Student: A tryptophan on a strand lies in this binding site, along with a helical patch rich in methionine. The target is a VOC family protein from Kocuria, and the binder is a 65-residue minibinder.

Target sequence: MARKTATSLWFDDNGLEAAEYYASVFEDCEITNVMTDPGGNPHTTEGQVLVVDFRIGDQNIQIINGGPHFAVDEAVSVVLECDSQEEADRYYTELTREGSEAPCGWCKDKFGLSWQIVPPGVNELFMLEDRAAAKRAVEAMMTMTRLDASVMQRAAAGDPA

Starting binder sequence: GQRERFIREALDILDLIGKDQDAARRAKAELMERIRDTADREGSSFLRVLYIMFDRMFNIFLANA

How do they meet?

Tutor: The binder's third helix runs across the target's Trp106 and on to its Val138 and Met141, while the first helix reaches the target's Lys135, Glu139 and Met142. All structures and binding effects here are computed estimates, which experiments would have to confirm.

Student: The first round puts Arg48→Pro in the binder's third helix. What happens?

Tutor: It is predicted to destabilize the complex severely, so the starting sequence remains the working design. Arg48 lies against the target's Glu74 and forms a salt bridge with it. With proline, the binder cannot be placed reliably. Proline removes the charge and probably disrupts the helix too.

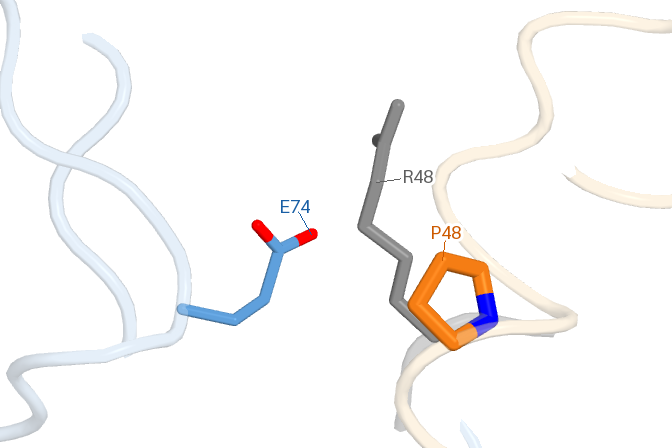
Arg48→Pro is shown near the target's Glu74, with the old side chain gray, the new one orange and the target residue blue. Here and below, any dashes link polar atoms that lie close in one sampled model; some don't hold up in repeat predictions, and the text doesn't count them.

Student: What about Met53→Glu, further along that helix?

Tutor: It is superior by the score and joins the working design. Both side chains rest on the target's Cys104 and Trp106, but glutamate adds a hydrogen bond to Trp106. Pairing a carboxylate with the tryptophan's ring NH plausibly explains the gain. The binder's Leu14 and Phe54 also come to touch the target's Met142.

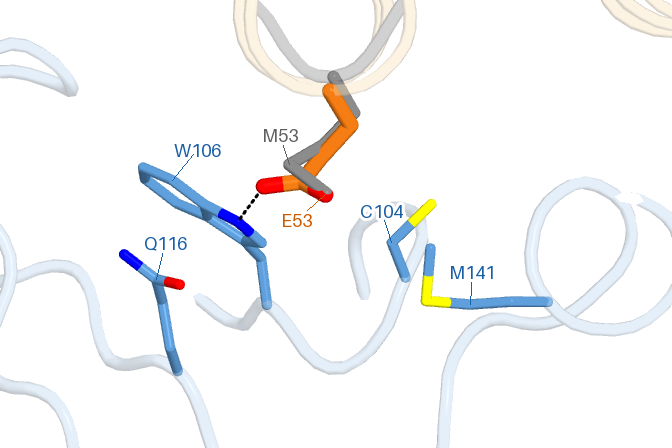
Met53→Glu appears with the target's Cys104, Trp106, Gln116 and Met141.

Student: And Phe54→Leu/Ile60→Arg, both in the third helix?

Tutor: Predicted binding is about the same, and neither is kept. Leu54 touches the target's Met142 as phenylalanine does. Arg60 leans on the target's Phe126, which isoleucine only grazes, but the binder's Leu14 and Met57 lose contact with the target's Met142 and Met141, respectively. Gains and losses may cancel.

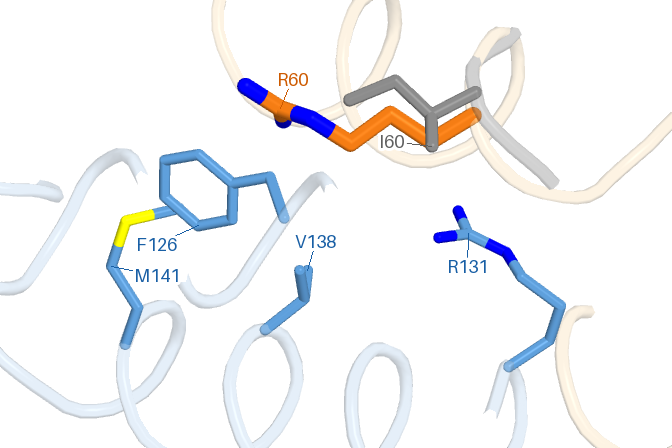
Ile60→Arg is drawn with the target's Phe126, Arg131, Val138 and Met141.

Student: How does Met57→Leu fare, between those positions?

Tutor: It is predicted to boost binding and is carried forward. Leucine covers the same target residues, Val138, Met141 and Met142, while the binder's Phe58 and Ile60 settle against the target's Met142 and Phe126, respectively. A less flexible hydrophobic side chain may seat the helix better on this nonpolar patch.

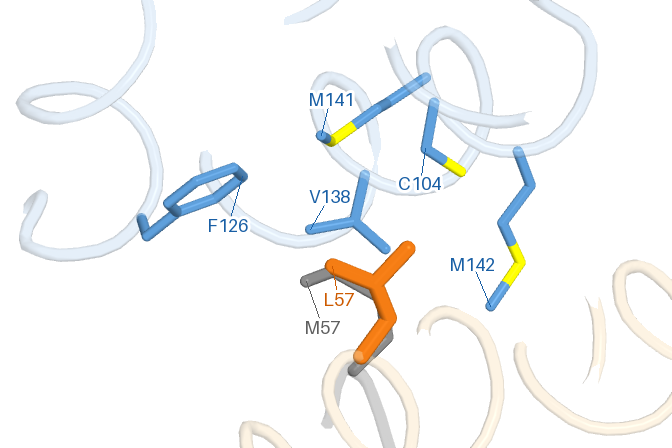
Met57→Leu is shown among the target's Phe126, Val138, Met141 and Met142.

Student: What does Phe46→Ile do, near the start of the third helix?

Tutor: It is roughly level by the score, so phenylalanine stays. Isoleucine still meets the target's Ala102 and Pro103 but no longer reaches its Thr145. A smaller nonpolar group seems adequate here.

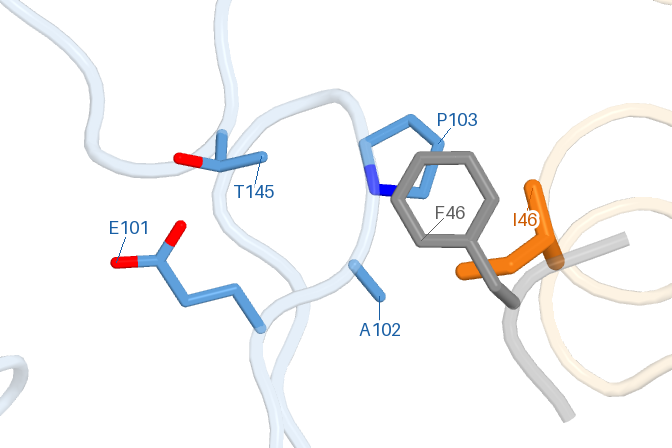
Phe46→Ile appears beside the target's Glu101, Ala102, Pro103 and Thr145.

Student: And Ser44→Asp, in the loop before that helix?

Tutor: This change is predicted to diminish binding and is dropped. Neither residue touches the target consistently, so direct contacts don't explain the result. Farther away, the binder's Leu14 parts from the target's Glu139 and Met142, though the connection is unclear.

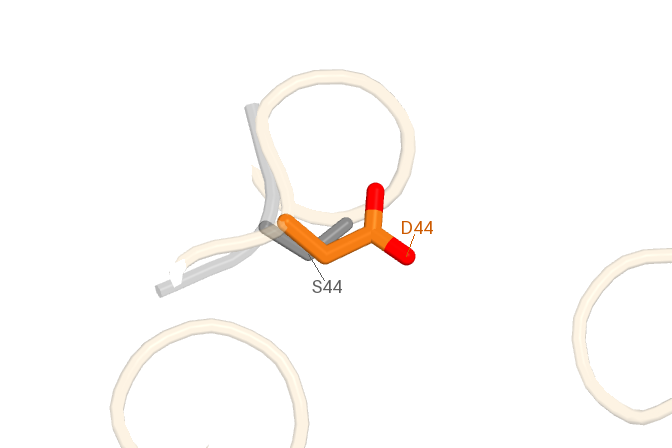
Ser44→Asp is shown with no target residue close enough to draw.

Student: The next round combines Ala10→Phe/Phe46→Trp, in the first and third helices. What follows?

Tutor: The pair is predicted to stabilize the complex, and both enter the working design. Position 10 still touches the target's Met142, and position 46 its Ala102, Pro103 and Thr145. The first helix rearranges its contacts, bringing the binder's Leu11 and Asp15 against the target's Lys135. Larger rings may bury more surface, but neither change can be credited alone.

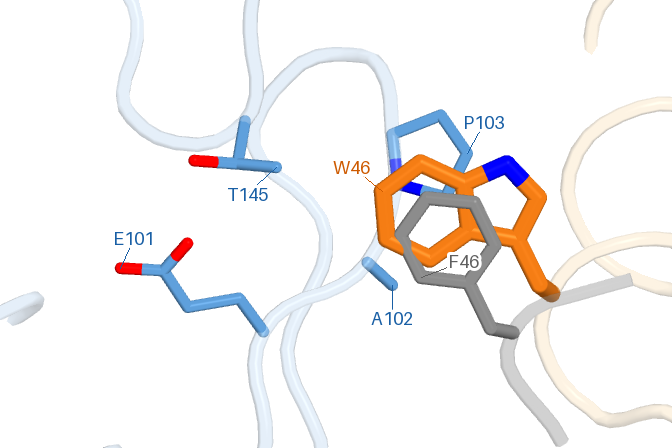
Phe46→Trp is drawn with the target's Glu101, Ala102, Pro103 and Thr145.

Student: What if that new phenylalanine changes again, Phe10→Glu?

Tutor: The result is inferior by the score, so Phe10 remains. Glutamate still reaches the target's Met142, but the binder's Phe54 loses its contact there. A charged group is probably a poor neighbor for this methionine.

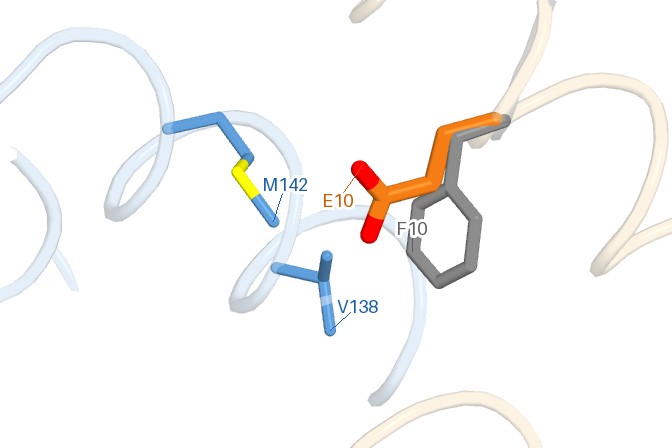
Phe10→Glu appears near the target's Val138 and Met142.

Student: Back in the third helix, how about Ile60→Leu?

Tutor: Predicted binding hardly moves, and isoleucine is retained. Leucine keeps the contact with the target's Phe126 and extends to its Met127, so an added contact need not bring an advantage.

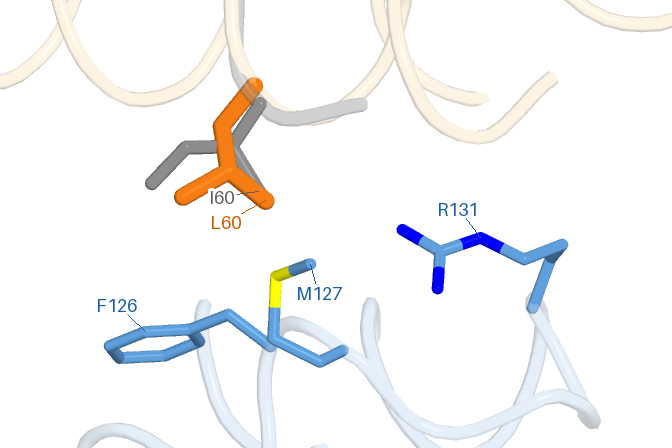
Ile60→Leu is shown with the target's Phe126, Met127 and Arg131.

Student: And next door, Phe61→Tyr?

Tutor: That is predicted to destabilize the complex and is set aside. Both rings lie against the target's Arg131, Ala134, Lys135 and Val138, and tyrosine adds hydrogen bonds to the backbone of Ala134 and Lys135. These may not repay the cost of taking a hydroxyl out of water. The binder's Asn64 also loses touch with the target's Arg131.

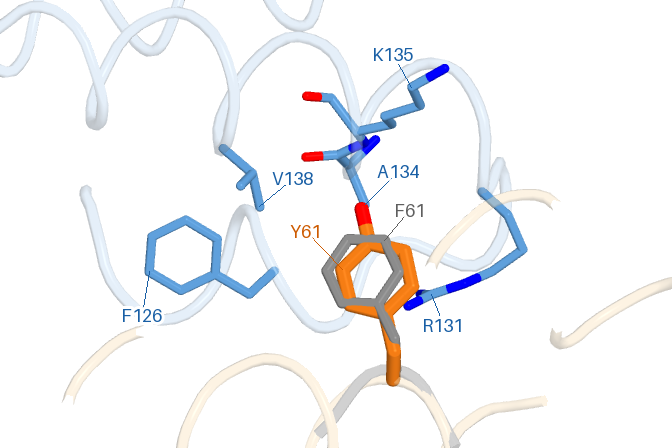
Phe61→Tyr is drawn among the target's Arg131, Ala134, Lys135 and Val138.

Student: What comes of Leu11→Met, in the first helix?

Tutor: The two are comparable by the score, so leucine stays. Methionine touches the target's Lys135 and Glu139 as leucine does, and adds its Val138. Either seems able to cover the carbon stems of those charged residues.

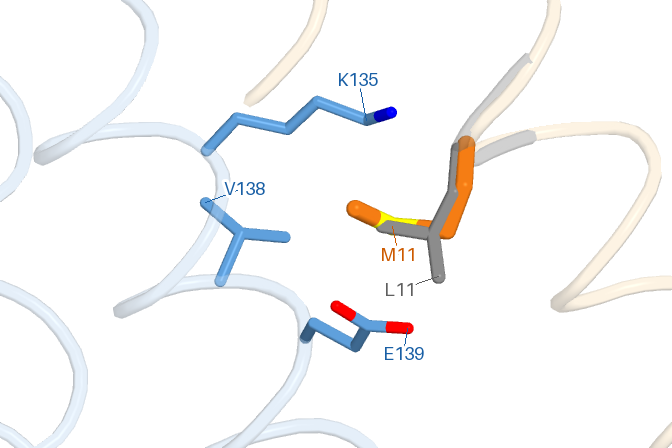
Leu11→Met appears beside the target's Lys135, Val138 and Glu139.

Student: One turn along, what about Leu14→Arg?

Tutor: It is predicted to diminish binding sharply, and the working design keeps Leu14. Leucine rests on the target's Val138. Arginine gives that up and forms a salt bridge with the target's Glu139, but sits close to its positively charged Lys135, against which the binder's Leu11 and Asp15 no longer pack. Repulsion and lost hydrophobic contact probably outweigh the bridge.

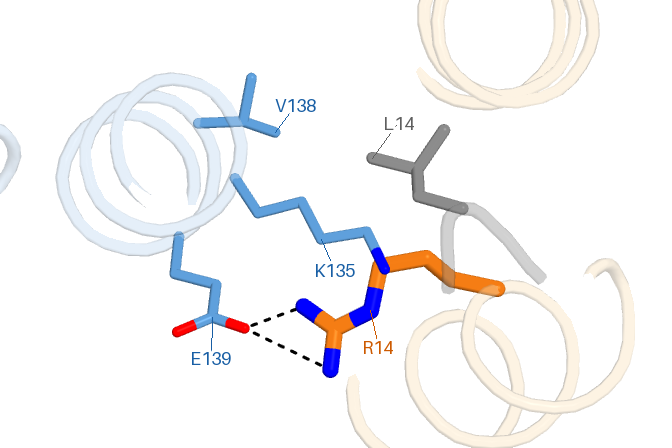
Leu14→Arg is shown with the target's Lys135, Val138 and Glu139.

Student: How does Phe61→Trp compare?

Tutor: The complex is predicted to be about as stable, and the change is not adopted. Tryptophan keeps phenylalanine's partners and adds the target's Phe126, while the binder's Leu57 loses the target's Met141. There appears to be room for a larger ring, without a net benefit.

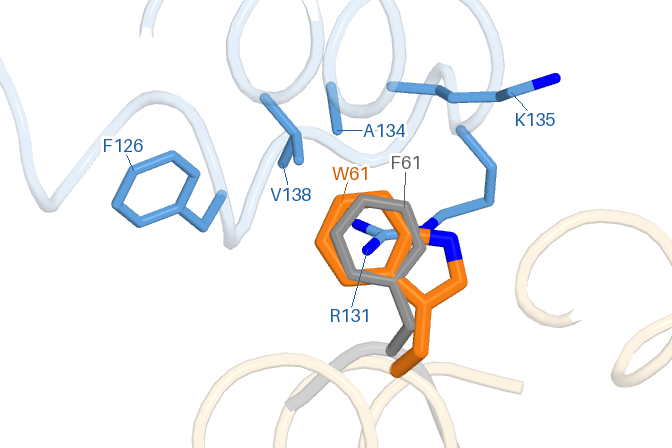
Phe61→Trp is drawn with the target's Phe126, Arg131, Ala134, Lys135 and Val138.

Student: And Phe61→Lys?

Tutor: It is far inferior by the score, so Phe61 stays. All the ring's packing disappears, replaced by a hydrogen bond to the backbone of the target's Arg131. Taken with tyrosine and tryptophan, this suggests that the position needs a broad hydrophobic face without a strongly polar tip.

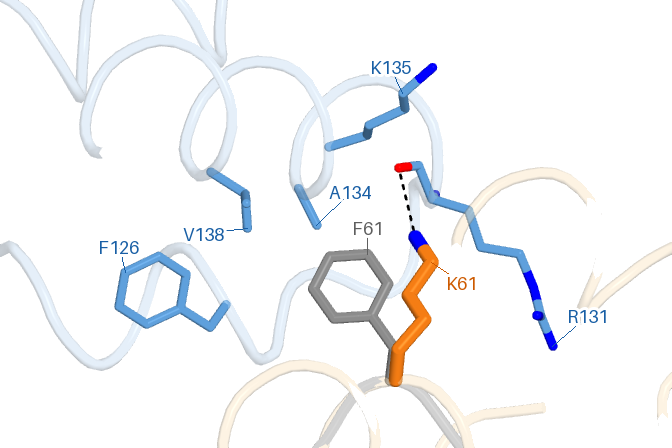
Phe61→Lys appears among the target's Arg131, Ala134, Lys135 and Val138.

Student: What about Ser45→His, where the third helix begins?

Tutor: Predicted binding is essentially unchanged, and serine remains. Serine hydrogen-bonds to the target's Glu74 and Lys108. Histidine keeps only the bond to Glu74 but lies against both, apparently an even trade.

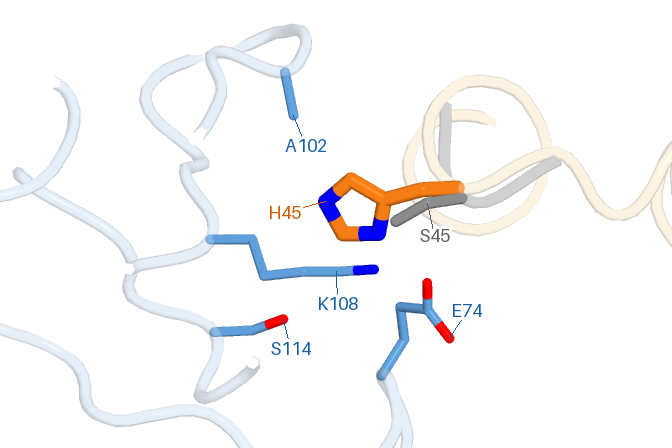
Ser45→His is shown near the target's Glu74, Ala102, Lys108 and Ser114.

Student: A turn further on, what does Val49→Ile do?

Tutor: It roughly ties with the working design by the score and is not kept. Valine touches the target's Ala102, Pro103 and Trp106, and isoleucine exchanges Ala102 for the target's Glu74. The extra carbon seems to shift the packing without improving it.

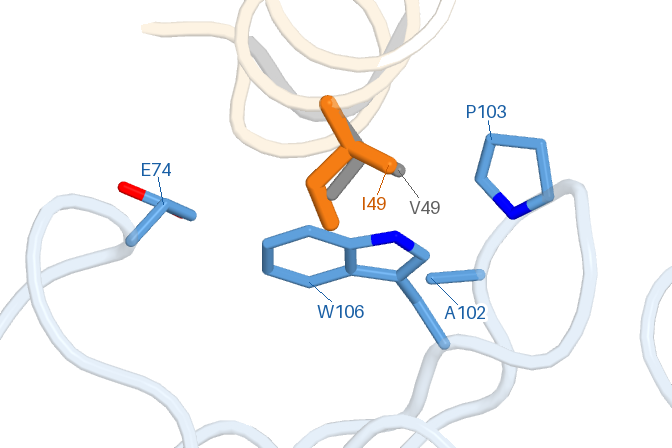
Val49→Ile is drawn with the target's Glu74, Ala102, Pro103 and Trp106.

Student: And Val49→Thr?

Tutor: Predicted stability is again similar, so valine stays. Threonine preserves valine's contacts, although the binder's Ser45 loses its hydrogen bond to the target's Lys108. Valine, isoleucine and threonine all branch close to the backbone, so shape may matter more than polarity here.

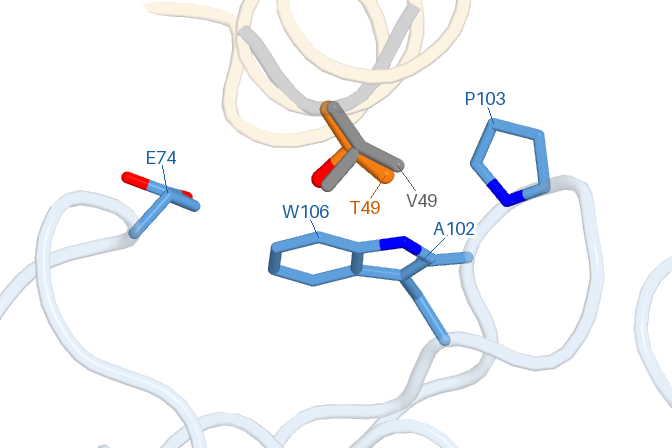
Val49→Thr appears with the target's Glu74, Ala102, Pro103 and Trp106.

Student: Which design comes out best overall?

Tutor: The one carrying Ala10→Phe/Phe46→Trp/Met53→Glu/Met57→Leu. It is far superior to the start by the score, and its interface is predicted with confidence.

Final binder sequence: GQRERFIREFLDILDLIGKDQDAARRAKAELMERIRDTADREGSSWLRVLYIEFDRLFNIFLANA

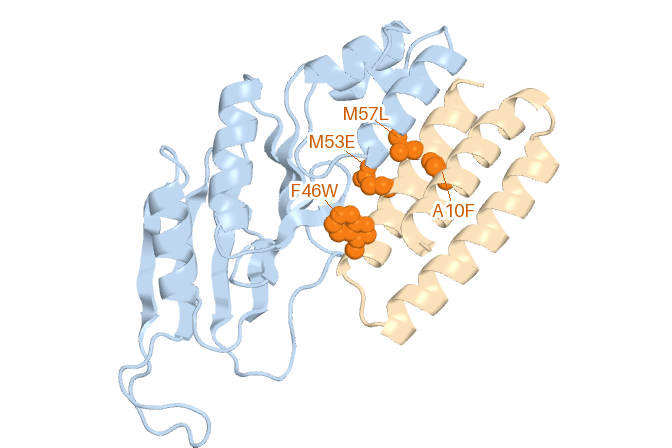
The whole final complex is shown with the target pale blue, the binder pale orange and the side chains that differ from the start as orange spheres.

Student: So what does this target want from a binder?

Tutor: Around the target's strands and nearby loops, the predictions favor well-placed polar groups: glutamate at binder position 53 for Trp106, arginine at 48 for Glu74, and a hydrogen-bonding residue at 45. Beside them, a branched side chain at 49 and a nonpolar one at 46 cover the target's Pro103. Tryptophan at 46 is favored together with phenylalanine at 10.

On the target's helical patch around Val138 and Met142, they favor hydrophobic binder residues: leucine at 14 and 57, phenylalanine or tryptophan at 61, and some latitude among nonpolar side chains at 11 and 60. They argue against proline at 48, aspartate at 44, glutamate at 10, arginine at 14, and tyrosine or lysine at 61, even where these bring a new hydrogen bond or salt bridge.